User: The target is UPF0311 protein CSV77_09000 from Planococcaceae.

Target sequence: MQFYNAPNLEFLCNMTLDVEVDFPVLKKTYNGSGRRIIGVTGGKLTGPKFEAKVLPGGSDWITVREDGTIIQDVKIVLETDDHETILMIYRGIRTGPKEILEKLNRGEKVPADQYYFRHAPIFETDSPKYDWMNKHIFVATGERLPSGVQYSIFTVK

Starting minibinder: SLEELAEEFAGMSDDDLMDLLLNNPEKFQALKAYLLAAQFNGDDSEGGSPEERAQVRKLRRVFKKAERELRRRQ

Predicted starting complex, target first:
């Protein structure tokens, strides 16, 4: 018997992220993994509690494991529609069957339930209005699109 | 397909392609998808001809110009 019930999730927002199409790649580093350092050019978050845009200048420091598993390491800055600043940092995992990962790499659209794509963002802000985001844990489900990524983000209650 | 769209785009002049990208969000996203896929599969010199690599470089150059212009218009 588990000590507690599963925590409830509450929808926070949908998010799109726009990235540079030209970025440094290391195919195999000293530990056998590949790296991609992808610049972020923009994006949008839309939800019932706020709307924000992703400012340019952030990046995703991706690790590509030998089995094709992608580890994201994203740091970006958000500006809300009422002009507050929120930092967003997340590590994500995208993995699945080799054949599915190959389809994604070719730019094919694959239904999101055919692979695993999740991250757990942390938000940070000095805004009194958004201070509650400093005090919660979040999780996200992602979908890889041919030209980018999108997520639905949930607050863990 | 992305390859068929890339061939169409490569057959255009830089000015015509630039105008297309600035005025057609779906074409902009399609070229972006092609360039991302080319980057994700890496520079596999075994699989790419000099012509194919030159095509990718041209398309990337024009895409980045269009992207900067769209960002400036925001």
């Amino acid at each position: 018997m588990q000590f507690y019930n599963a925590p409830n999730l509450e929808f926070l927002c949908n998010m799109t992220l726009d990235v540079e199409v030209d970025f440094p790649v290391l195919k195999k580093t000293y530990n056998g993994s590949g790296r991609r350092i992808i610049g972020v050019t923009g994006g949008k978050l839309t939800g019932p509690k706020f709307e924000a845009k992703v400012l340019p200048g952030g990046s995703d420091w991706i690790t590509v494991r030998e089995d094709g598993t992608i580890i994201q390491d994203v740091k970006i800055v958000l500006e809300t529609d009422d002009h507050e600043t929120i930092l967003m940092i997340y590590r994500g995992i995208r993995t699945g069957p080799k054949e599915i990962l190959e389809k994604l790499n070719r730019g094919e659209k694959v239904p999101a339930d055919q692979y695993y794509f999740r991250h757990a963002p942390i938000f940070e802000t000095d805004s009194p209005k958004y201070d509650w985001m400093n005090k919660h844990i979040f999780v996200a489900t992602g979908e890889r699109l041919p030209s980018g990524v999108q997520y639905s983000i949930f607050t863990v209650k | 397909s992305l390859e068929e769209l890339a061939e169409e785009f490569a057959g255009m002049s830089d000015d015509d392609l630039m105008d297309l990208l600035l005025n057609n969000p779906e074409k902009f996203q399609a070229l972006k998808a092609y360039l991302l896929a080319a980057q994700f599969n890496g520079d596999d010199s075994e699989g790419g001809s000099p012509e194919e690599r030159a095509q990718v470089r041209k398309l990337r150059r024009v895409f980045k110009k269009a992207e900067r212009e769209l960002r400036r218009r925001q």

Advisor: All structures and binding outcomes here are predictions, untested by experiment.

User: Gain, loss or no change from Gln29Thr/Lys32Ser in the binder?

Advisor: A predicted loss. In the starting binder's third helix, Gln29 hydrogen-bonds to target Ser147, and Lys32 lies against target Val21 and Ser147. The shorter replacements may not reach these residues, but the variant cannot be placed reliably, so its contacts are unknown.

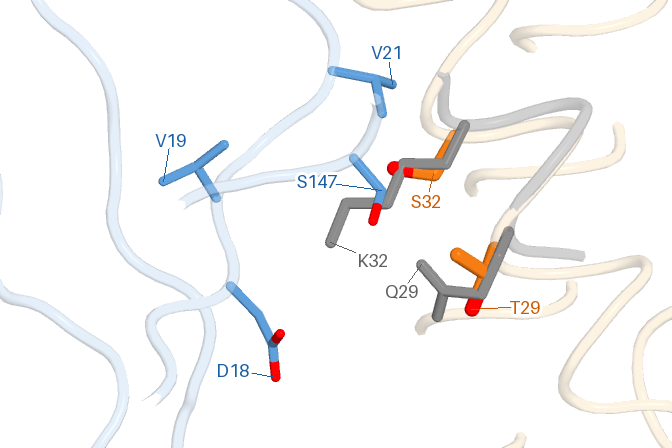
Gln29Thr/Lys32Ser near target Val21 and Ser147, with old side chains gray, new ones orange and target residues blue. Each close-up shows one of several predicted models, with close polar atoms joined by dashes; only those that persist from model to model count as bonds in the text.

User: If I tried Lys65Arg, what would you anticipate?

Advisor: Essentially no change in predicted binding. Neither side chain at this fourth-helix position keeps in touch with the target, and the starting design stays.

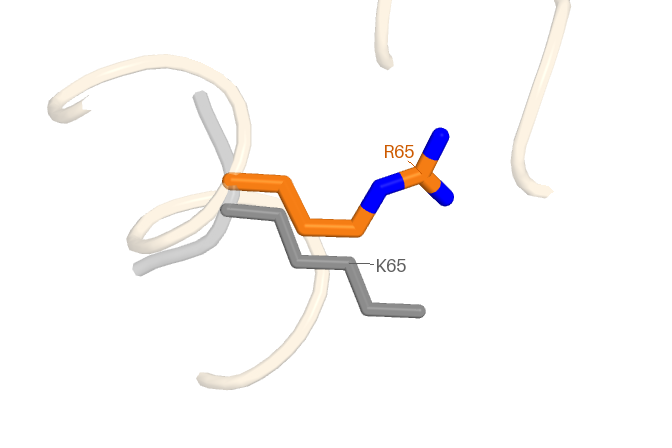
Lys65Arg, with no target residue close enough to draw.

User: How would you describe the impact of Lys32Tyr/Asp43Glu?

Advisor: Negative, the prediction suggests. A bulky ring replaces the flexible lysine beside target Val21, while binder loop residue Asp43, whose backbone hydrogen-bonds to target Lys27, grows longer. No dependable bound arrangement emerges to show which matters.

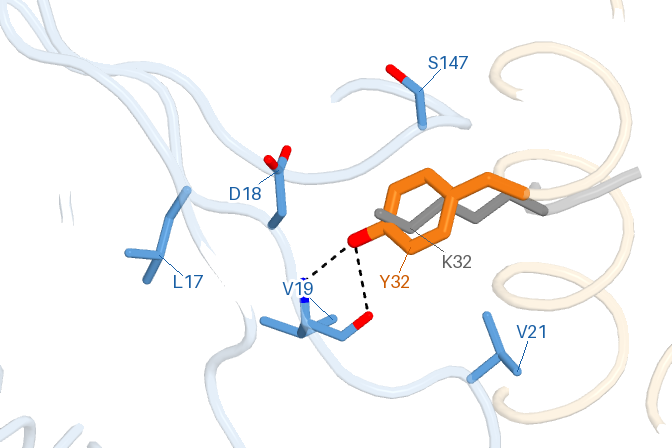
Lys32Tyr near target Val19, Val21 and Ser147.

User: Suppose I introduce Leu35Ala. What happens to binding?

Advisor: It is predicted to decrease. Leu35, in the binder's third helix, rests against target Val21. The variant's placement is uncertain, but trimming leucine to a methyl group probably gives up useful hydrophobic contact.

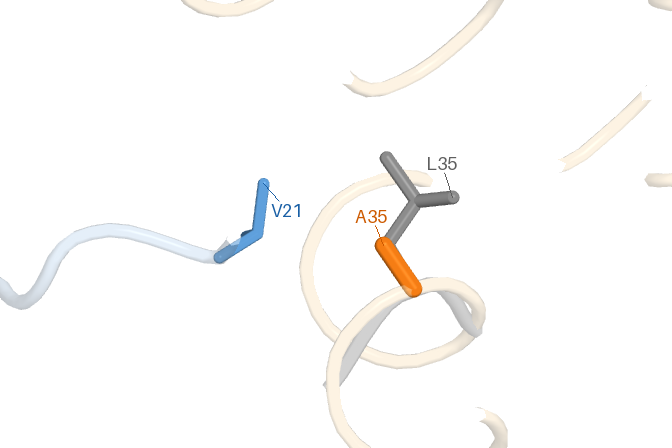
Leu35Ala beside target Val21.

User: Tighter or looser after Phe40Trp?

Advisor: Much tighter, by prediction. Phe40, in the binder's third helix, touches target Phe23, Arg36 and Arg144. Tryptophan keeps Arg36 and trades the others for target Ile62, Val64, Ile70 and Asn105. Its side chain hydrogen-bonds to Asn105, and its backbone to Arg36.

The larger indole seems to fill a hydrophobic pocket while offering an NH donor that phenylalanine lacks. Although binder Asp43 loses its bond to target Lys27, this becomes the best design so far, and Trp40 carries forward.

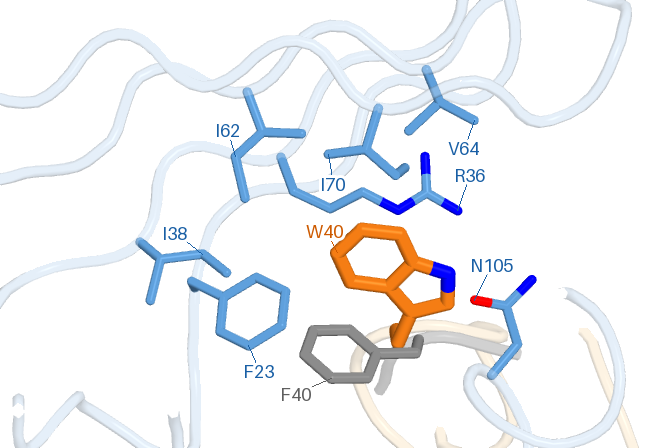
Phe40Trp among target Arg36, Ile62, Val64, Ile70 and Asn105.

User: Would a Lys32Thr/Ala33Met variant beat the best design so far?

Advisor: Probably not; it is predicted to fall far short. Binder Lys32 meets target Val21 and Ser147, and Ala33 nestles against target Pro146 and Ser147. Threonine may be too short or methionine too bulky, though there is no trustworthy model of the complex to tell.

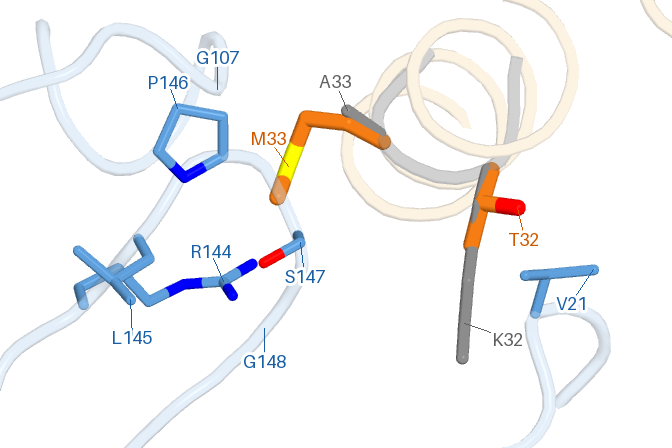
Lys32Thr/Ala33Met near target Val21, Pro146 and Ser147.

User: Gain, loss or no change from Ser49Pro?

Advisor: No real change is predicted. This binder loop position has no lasting target contact either way. Binder Trp40 picks up target Phe23 without evident benefit, and the substitution is dropped.

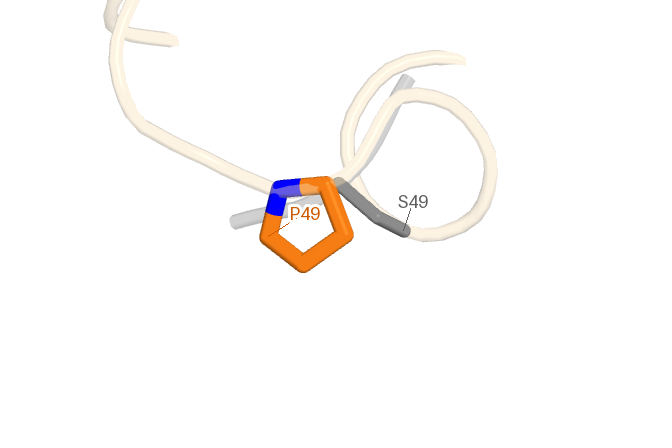
Ser49Pro, with no target residue in drawing range.

User: What would you anticipate from Gln39Leu/Lys64Arg?

Advisor: A steep decline in predicted binding. Binder Gln39, in the third helix, sits against target Asp22 and Phe23 and hydrogen-bonds to the Phe23 backbone. Leucine keeps the packing but cannot make that bond. In the binder's fourth helix, Arg64 retains lysine's salt bridge to target Asp22, adds one to Glu20 and touches Val21. The missing hydrogen bond is a plausible cause, though arginine could share the blame.

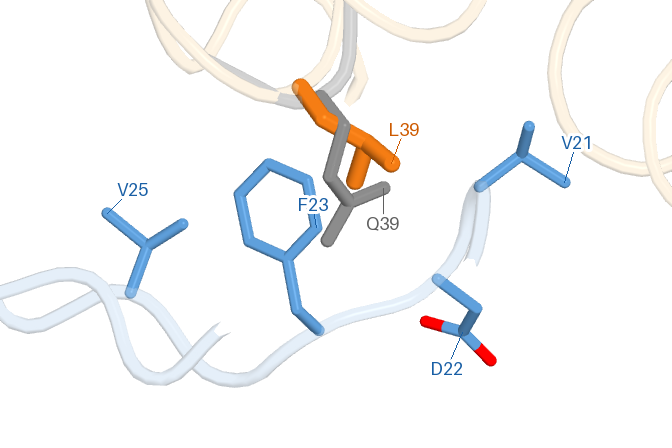
Gln39Leu beside target Asp22 and Phe23.

User: How would you describe the impact of Leu35Asn?

Advisor: Negative, as modelled. Asparagine still touches target Val21, but a polar amide is a poor partner for valine. Together with the alanine result, this suggests binder position 35 needs hydrophobic bulk.

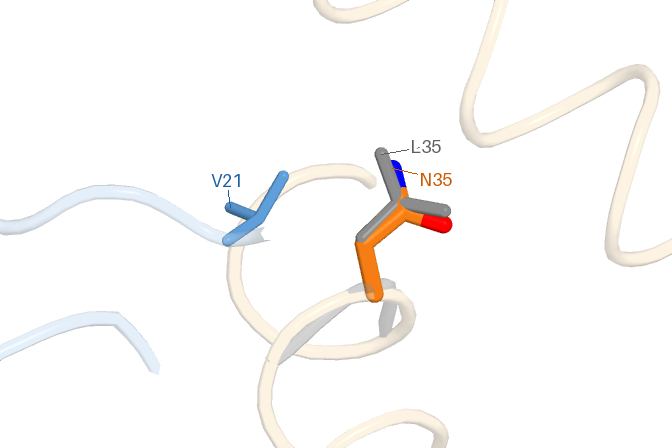
Leu35Asn beside target Val21.

User: What happens if I introduce Glu46Arg?

Advisor: Predicted binding stays put. In the best design so far, loop residue Glu46 forms a salt bridge with target Lys27, whereas arginine finds no stable partner. That bridge apparently contributes little. Glu46 remains.

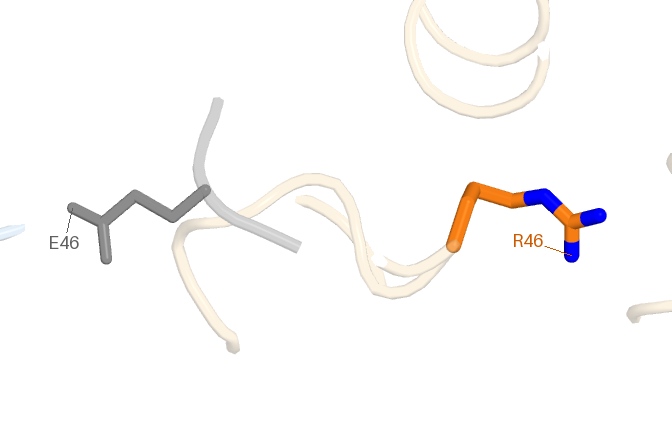
Glu46Arg, with the old binder overlaid on the new pose and no target residue near enough to draw.

User: Tighter or looser after Ala33Arg/Ala37Leu?

Advisor: Looser, in the prediction. Arg33 keeps alanine's contacts with target Pro146 and Ser147, and Leu37 adds target Gly107 to the existing contact with Arg106. However, binder Gln29, Lys32 and Leu36 all lose target Ser147, as though the extra bulk levers their helix away from that loop.

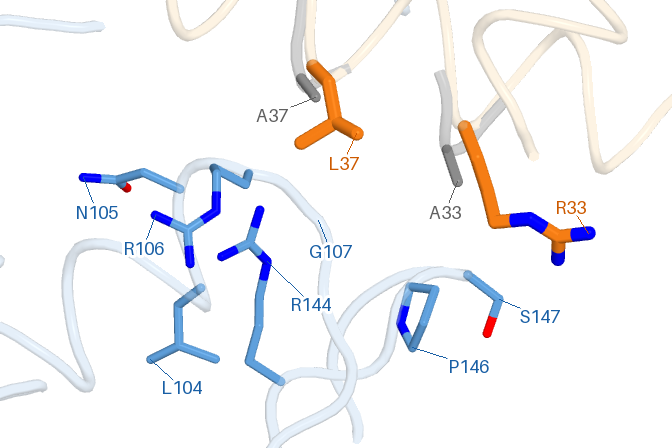
Ala33Arg/Ala37Leu near target Arg106, Gly107, Pro146 and Ser147.

User: If Gln39Thr/Gly47Asp were built, would it beat the best design so far?

Advisor: Most likely, yes, going by the prediction. Thr39 still lies against target Asp22 and Phe23, but hydrogen-bonds to the backbone of Val21 instead of Phe23. In the binder's loop, Asp47 forms a salt bridge with target Lys27, where glycine had no steady partner. Binder Trp40 also gains target Phe23. Either substitution could be responsible, and both carry forward.

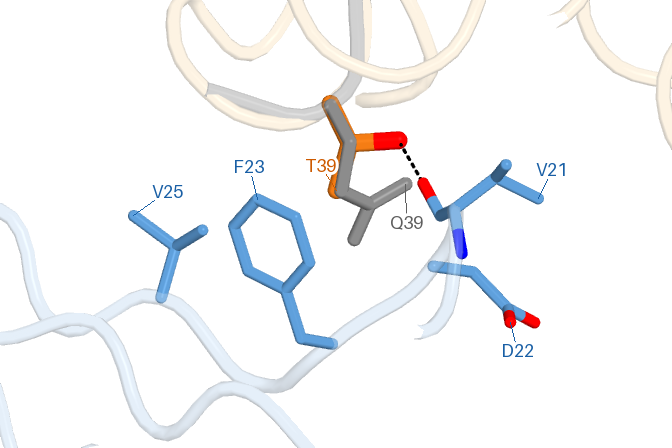
Gln39Thr beside target Val21, Asp22 and Phe23.

User: Gain, loss or no change from Glu8Ala/Gln29Asp?

Advisor: No appreciable change is expected, so neither is kept. Position 8, in the binder's first helix, engages the target in neither form. Asp29 only grazes target Ser147, suggesting that glutamine's hydrogen bond there is dispensable.

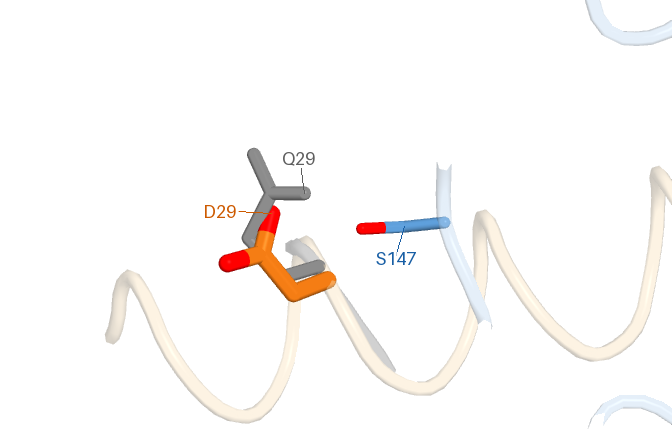
Gln29Asp beside target Ser147.

User: If I tried Ala33Val/Thr39Ser, what would you anticipate?

Advisor: A large predicted decline. Val33 still meets target Pro146 and Ser147. Ser39 keeps the bond to the target Val21 backbone and the contact with Phe23, but loses Asp22. Binder Leu2, Lys32 and Leu36 also lose target Gly107, Ser147 and Val19, respectively. Threonine's methyl may matter for fit, or branched valine may displace the helix.

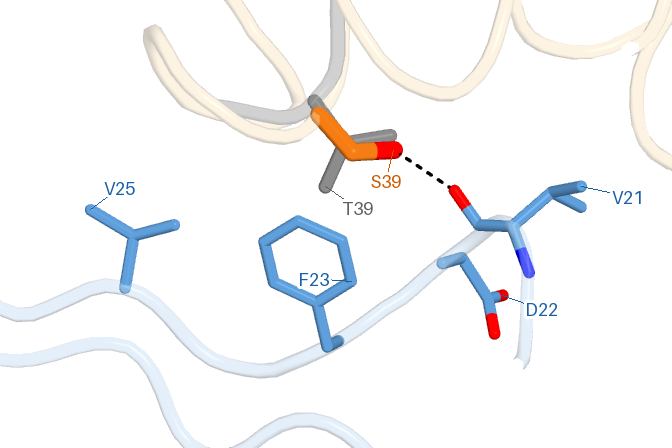
Thr39Ser beside target Val21, Asp22 and Phe23.

User: How would you describe the impact of Ala37Pro/Glu67Ser?

Advisor: Strongly negative, as computed. Pro37 touches target Arg106 as alanine does, but proline lacks a backbone NH and may distort the third helix. Binder Leu2 and Leu36 lose target Gly107 and Val19, and binder Asp47 loses its salt bridge. Ser67 removes a negative charge near target Glu20, which should be harmless, making proline the likelier cause.

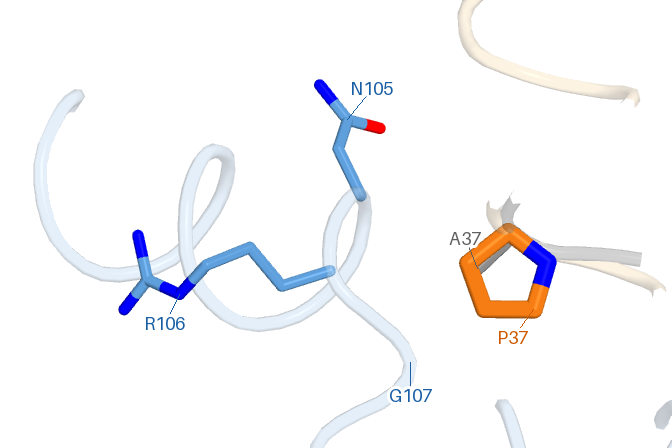
Ala37Pro near target Asn105, Arg106 and Gly107.

User: Suppose I introduce Gly48Ala/Glu52Thr. What happens?

Advisor: Predicted binding increases, and both are kept. Binder positions 48, in the loop, and 52, in the fourth helix, have no persistent target contact before or after, so the contacts do not explain the gain.

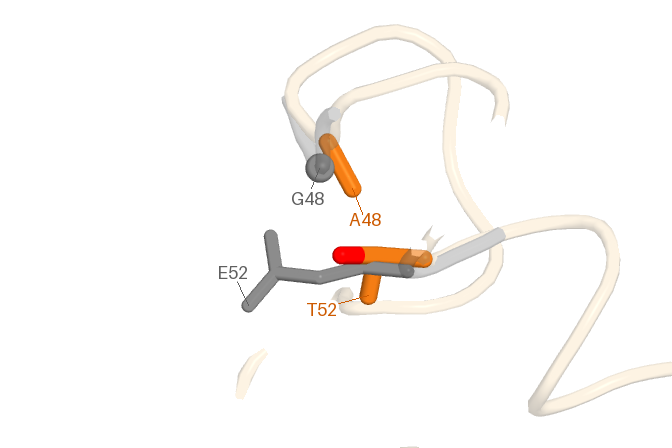
Gly48Ala/Glu52Thr, with no target residue close enough to show.

User: Which design is best overall?

Advisor: The one carrying Gln39Thr/Phe40Trp/Gly47Asp/Gly48Ala/Glu52Thr, which is predicted to bind far better than the start.

Its sequence: SLEELAEEFAGMSDDDLMDLLLNNPEKFQALKAYLLAATWNGDDSEDASPETRAQVRKLRRVFKKAERELRRRQ

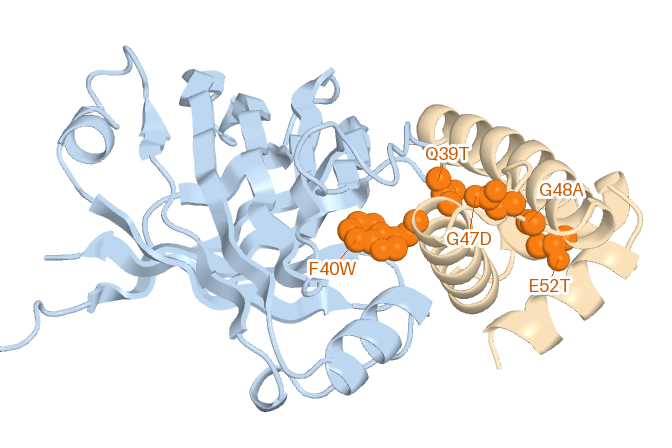
The whole final complex, with the target pale blue, the binder pale orange and substituted side chains as orange spheres.

User: What does this target want from a binder?

Advisor: The predictions favor a closely seated third helix anchored by Trp40, which reaches target Ile62, Val64 and Ile70 and hydrogen-bonds to Asn105. They also favor hydrophobic bulk at binder position 35, which joins the unvaried Leu36 and Phe63 around target Val21. Binder position 39 seems to need both packing and a hydrogen bond to the target backbone, as threonine or glutamine provides. Binder Asp47 and Lys64 complement the charges of target Lys27 and Asp22, though their individual value is untested.

The predictions argue against alanine or asparagine at binder position 35. Less directly, since these come from paired substitutions, they discourage replacing Lys32, enlarging Ala33 or Ala37, using leucine or serine at 39, and putting proline in that helix.